Target, the transcriptional antiterminator Rof from a Gammaproteobacteria bacterium: MTDYVPIDCDQHSVLELLAMRRVPVTLEGVDEQGEACRLQGVVCDVVTRDGGEYLVLACADRRISTRLDRISVLLGGHDDVLWRQKNGNHD

Starting nanobody: EVQLAESGGGLVEPGGSLRLSCAASGRISDLLSMGWGRQAPGKQRELVATIFNDGETKYVDSVKGRFTISRDNAKNTVYLQMNSLKPEDTAVYYCNALGVLPDGLLERSWGQGTQVTVSS

The site lies mainly on β-strands of Rof and mixes charged residues (D31, E35, R38, R49, R62) with nonpolar and aromatic ones (L39, Y54, I64). The nanobody meets it with all three complementarity-determining regions (CDRs) and a little of its framework. All structures and binding effects described here are computed, and none has been measured. Residues are numbered sequentially along each chain, not by an antibody scheme. Each trial makes one substitution in the nanobody and is compared with the running best, initially the starting design.

The first trial, D30→N in CDR1, ranks far lower than the starting design. The aspartate forms a salt bridge with target R62, whereas the asparagine variant has no reliable modelled pose. Asparagine is nearly the same size but neutral, which suggests that the charge matters.

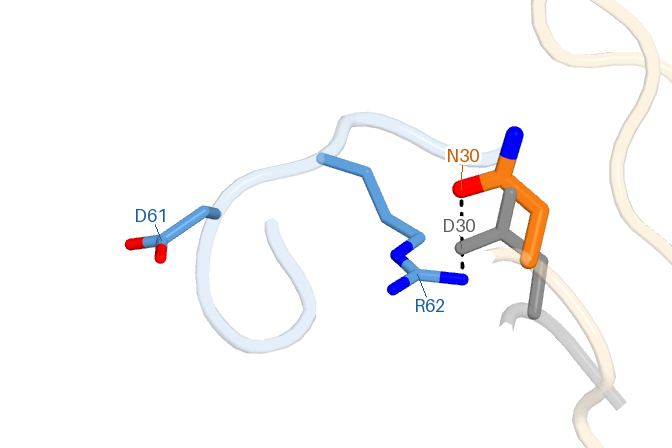
D30→N beside target D61 and R62, with the old side chain in gray, the new one in orange and target residues in blue. Dashes in these pictures mark polar contacts in a single prediction; the text goes by what most predictions agree on, which may be fewer bonds.

D30→S is also predicted to bind much worse, and again the complex cannot be modelled with confidence. Serine can form hydrogen bonds but offers no counter-charge to target R62. The failure of both neutral replacements points to the salt bridge as an anchor, and D30 stays.

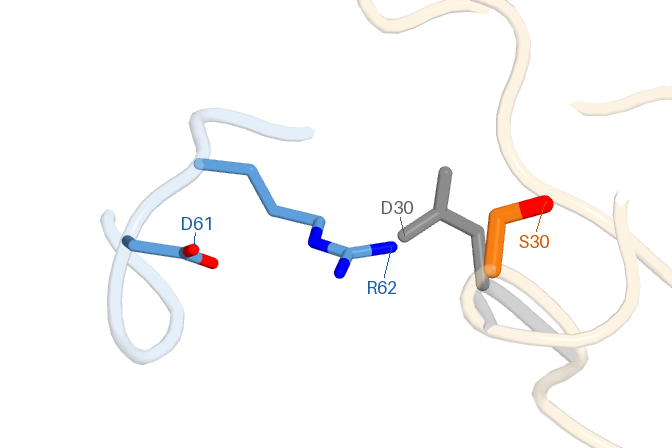
D30→S, shown with target D61 and R62.

K58→R in CDR2 is predicted to improve binding and becomes the running best. The lysine only grazes target A36, while the arginine forms a salt bridge with target E28, probably helped by its longer reach and broad guanidinium group. This seems to outweigh its closeness to the like-charged target R38 and losses elsewhere: binder F52 leaves target A36, and binder L101 gives up its backbone hydrogen bond to target R62.

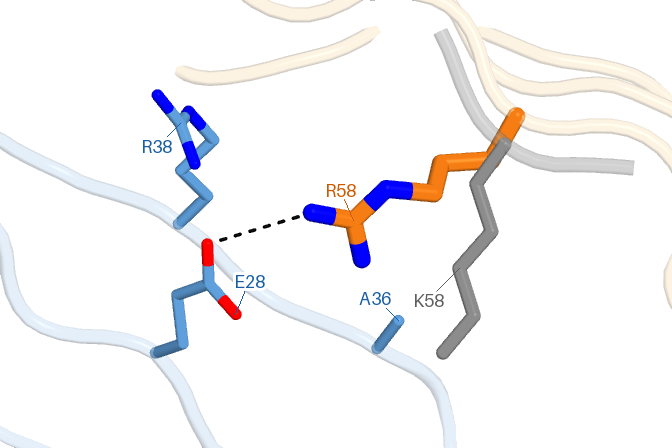
K58→R, shown with target E28, A36 and R38.

In CDR3, D103→E ranks lower and is set aside. The aspartate engages target R49 through both a salt bridge and a backbone hydrogen bond, but the glutamate hardly contacts it. The charge is unchanged, so the extra methylene presumably spoils the local geometry.

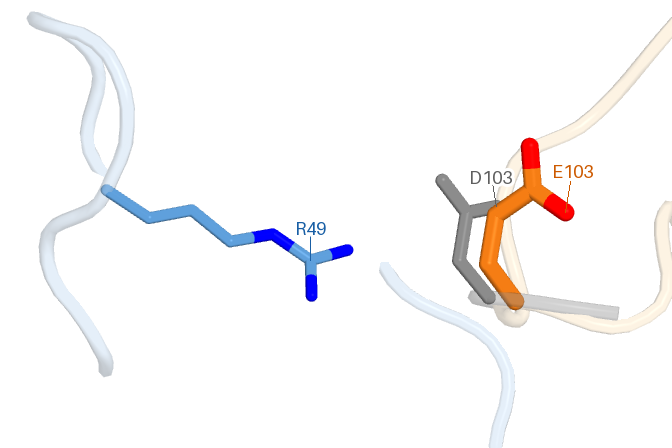
D103→E beside target R49.

L32→V in CDR1 gives a better predicted binder and is carried forward with R58. Leucine rests against target L39 and I64, and the shorter valine against L39 alone. Losing a contact does not explain the gain, although a compact side chain may sit more easily at this nonpolar patch.

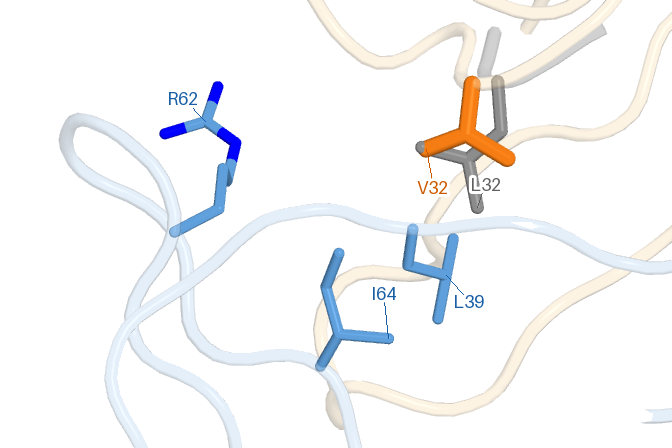
L32→V, shown with target L39, R62 and I64.

D54→N in CDR2 is predicted to impair binding severely. In the running best, the aspartate lies against target R38 and Q40, with a salt bridge to the first and a hydrogen bond to the second. Asparagine retains only a glancing contact with Q40, and binder F52 loses target C37. New contacts from binder R108 to target Q33 and binder W110 to target E35 do not compensate, suggesting that this part of CDR2 relies on the carboxylate.

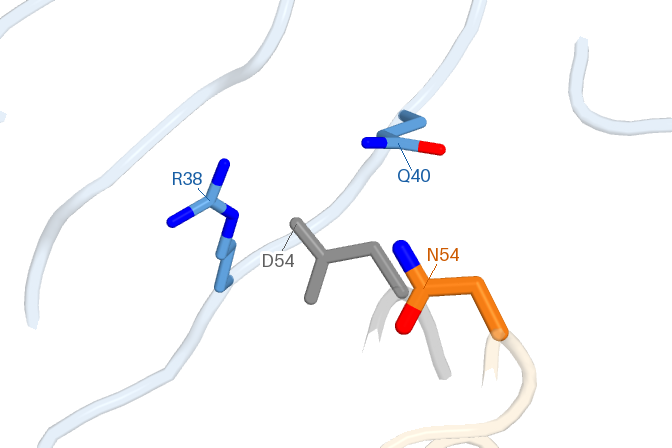
D54→N, shown with target R38 and Q40.

The charge reversal D103→R ranks far below the running best. The backbone hydrogen bond to target R49 survives and a salt bridge to target D50 appears, but the former attraction to R49 becomes a close approach of positive charges. Binder D54 also stops packing against target R38. Repulsion from R49 plausibly costs more than the new ion pair returns.

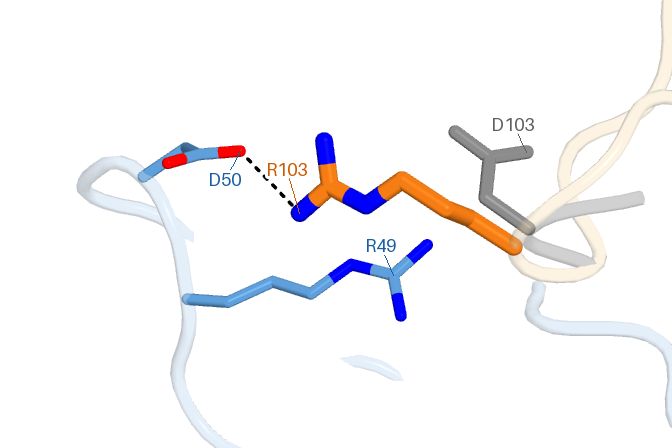
D103→R, shown with target R49 and D50.

L105→V in CDR3 makes a much poorer predicted binder. Leucine lies against target R49 and Y54, whereas valine makes no persistent contact with Rof, and binder D103 loses its backbone hydrogen bond to R49. The reach of leucine appears to be needed both for its own packing and to steady the neighbouring loop.

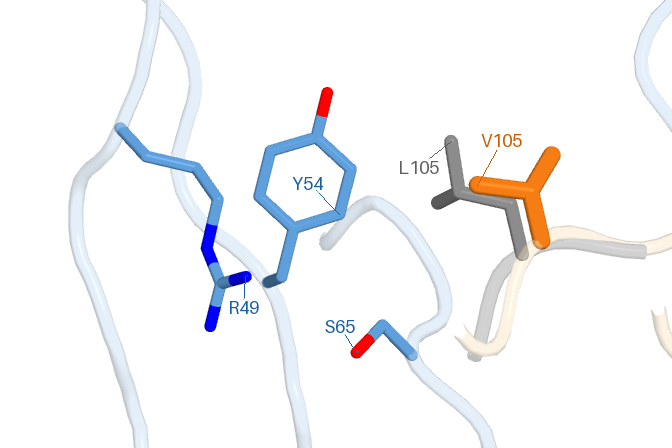
L105→V, shown with target R49, Y54 and S65.

With V100→S, also in CDR3, the design is predicted to bind far worse. Valine makes a hydrophobic contact with target I64, and the serine variant yields no dependable pose. A small hydroxyl side chain is probably a poor partner for that nonpolar surface.

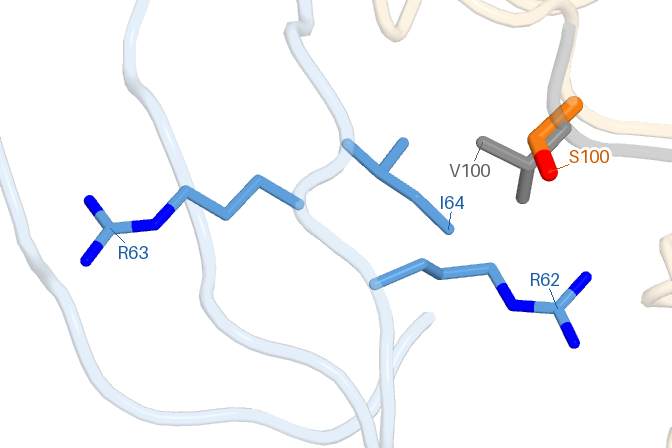
V100→S, shown with target R62, R63 and I64.

G104→I ranks far lower as well. This CDR3 glycine forms a backbone-to-backbone hydrogen bond with S65 on a target strand, and with isoleucine the binding mode becomes uncertain. Glycine permits close approach and unusual backbone angles, either of which a bulky β-branched residue could prevent.

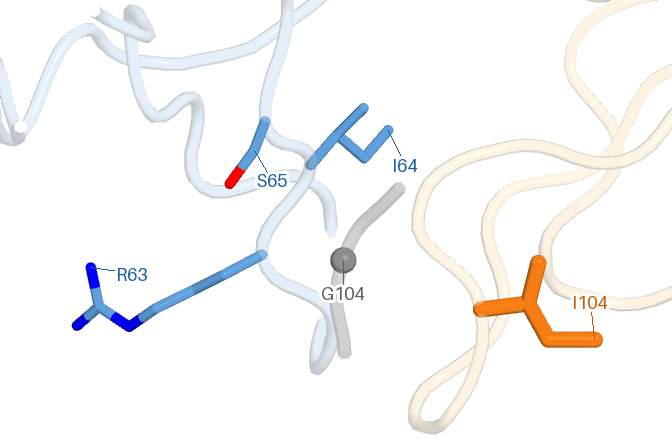
G104→I, with the variant laid onto the earlier design's pose beside target R63, I64 and S65.

D54→Q is predicted to impair binding greatly. Glutamine loses the salt bridge to target R38 and the hydrogen bond to target Q40, which it now only brushes. Other contacts shift: binder F52 and E56 lose target C37 and R38 respectively, binder L47 moves from target E35 to A36, and binder L106 and R108 gain target L39 and Q33. Neither amide replaces aspartate, consistent with a need for negative charge beside R38.

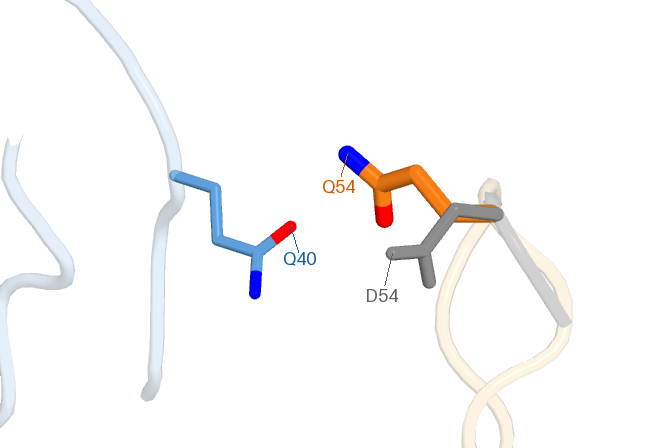
D54→Q near target Q40, with the old binder laid onto the new pose.

N53→Y in CDR2 produces a far poorer predicted binder. Asparagine has only marginal contact with target Q40, while tyrosine spreads across target R38, L39 and Q40. However, binder D54 loses its hydrogen bond and packing with Q40. The ring apparently adds contact area at the expense of a neighbour's more valuable interactions.

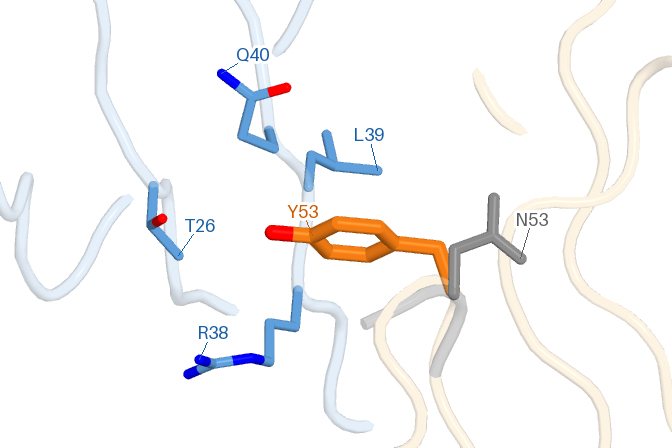
N53→Y, shown with target T26, R38, L39 and Q40.

E56→F in CDR2 ranks about level with the running best and is not adopted. Glutamate and phenylalanine both lie against target R38, and with phenylalanine binder R58 is no longer close to that arginine. The tie suggests that packing at position 56 does not require a negative charge.

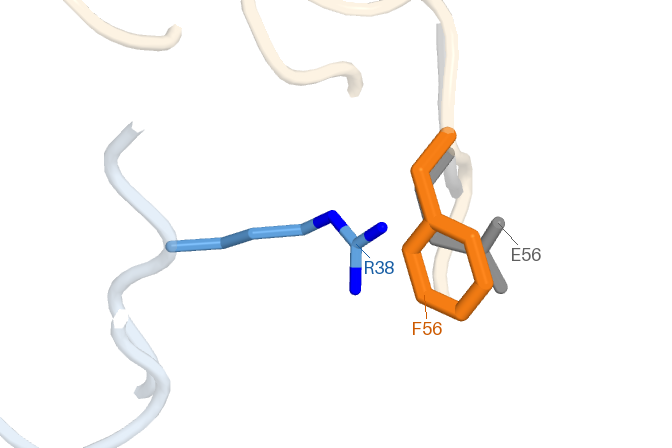
E56→F beside target R38.

L106→I in CDR3 is predicted to bind much worse. Leucine sits against target I64, but its isomer leaves the nanobody without a trustworthy placement. Size and hydrophobicity are essentially unchanged, so the likely cause is shape, with isoleucine branching closer to the backbone.

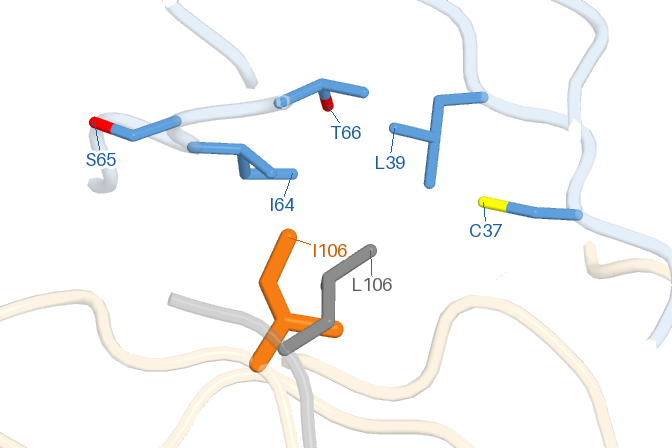
L106→I, with the variant laid onto the earlier design's pose near target L39, I64 and S65.

V100→Q ranks far lower. Valine's contact with target I64 gives way to a complex that cannot be confidently modelled. Both a smaller and a larger polar residue fare badly here, which suggests that the position needs nonpolar character.

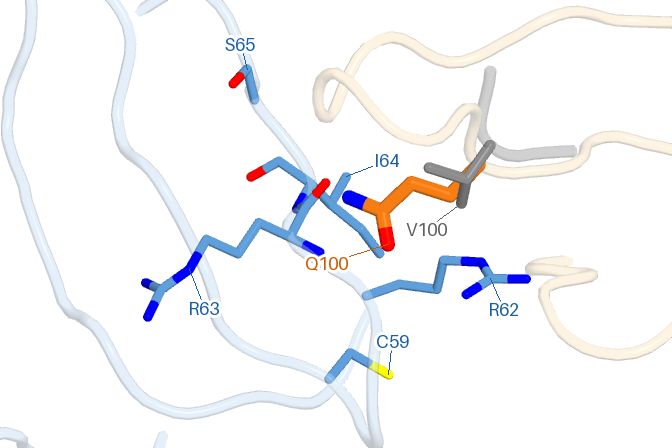
V100→Q, with the variant laid onto the earlier design's pose near target R62, R63 and I64.

D103→S leaves predicted binding essentially unchanged, and the aspartate is retained. Serine gives up the salt bridge to target R49 but preserves the backbone hydrogen bond, so the negative charge appears dispensable. Taken with the glutamate and arginine results, this suggests a preference for a short side chain that preserves the backbone contact without repelling R49.

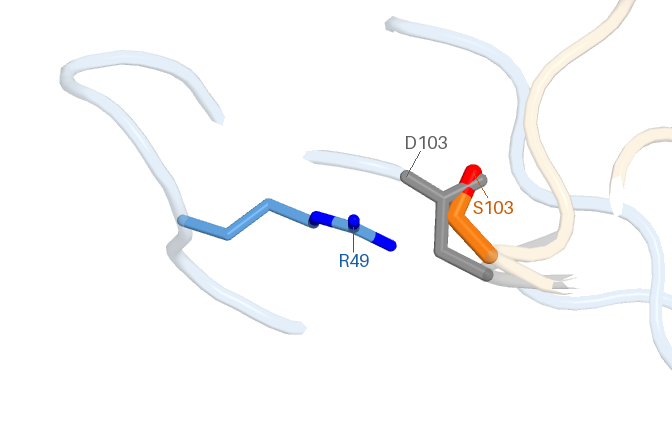
D103→S beside target R49.

F52→Y in CDR2 ranks higher and becomes the running best. Phenylalanine contacts target A36, C37 and R38, whereas tyrosine rests on R38 alone, and binder D54 no longer packs against that arginine. Elsewhere, binder L106 gains target L39, binder R108 adds a backbone hydrogen bond to target Q33, and binder W110 settles against target E35. The benefit may come from this wider adjustment, although the same contacts also appear in the low-ranking D54 variants and cannot explain it alone.

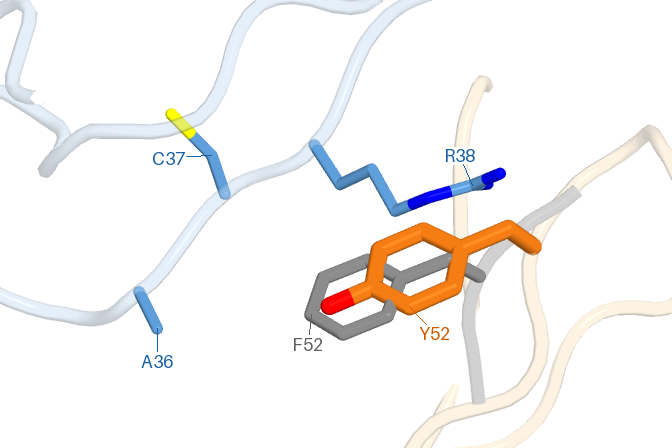
F52→Y, shown with target A36, C37 and R38.

L98→I in CDR3 is a much poorer predicted binder. Leucine only skims target D31 and C37 in the running best, yet the isoleucine variant has no well-defined pose. Such faint contacts do not account for the loss, and β-branching may instead disturb the conformation of CDR3.

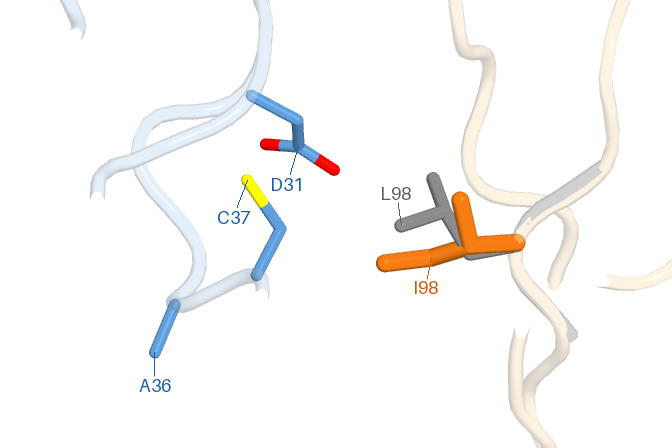
L98→I, with the variant laid onto the earlier design's pose near target D31, A36 and C37.

The best design overall combines K58→R, L32→V and F52→Y. It ranks far higher than the starting nanobody, and its interface is modelled with confidence.

Final nanobody: EVQLAESGGGLVEPGGSLRLSCAASGRISDLVSMGWGRQAPGKQRELVATIYNDGETRYVDSVKGRFTISRDNAKNTVYLQMNSLKPEDTAVYYCNALGVLPDGLLERSWGQGTQVTVSS

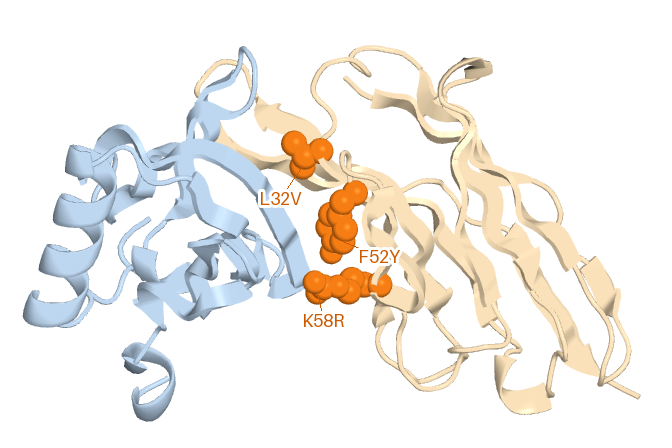
The final complex, with the target in pale blue, the binder in pale orange and the side chains that differ from the start as orange spheres.

Against this face of Rof, the predictions favor a few well-placed charges: aspartate at binder position 30 for target R62, aspartate at 54 for target R38 and Q40, and arginine at 58 for target E28. They also favor closely fitted nonpolar side chains, with binder V32 on target L39, V100 on target I64, L105 on target Y54, and L106 on target L39 and I64. Tyrosine is preferred to phenylalanine at binder position 52, against target R38, and glycine at 104 pairs with the backbone of target S65. Binder R108 and W110 complete the interface around target D31, Q33, E35 and A36, though neither is varied. There is some latitude at binder position 56, which accepts glutamate or phenylalanine, and at 103, which accepts aspartate or serine.

The predictions disfavor neutralizing binder D30 or D54, placing a polar residue at 100, adding bulk at 53 or 104, and using a longer or positive side chain at 103. They also argue against exchanging the CDR3 leucines at 98, 105 and 106 for β-branched residues, however conservative those substitutions look.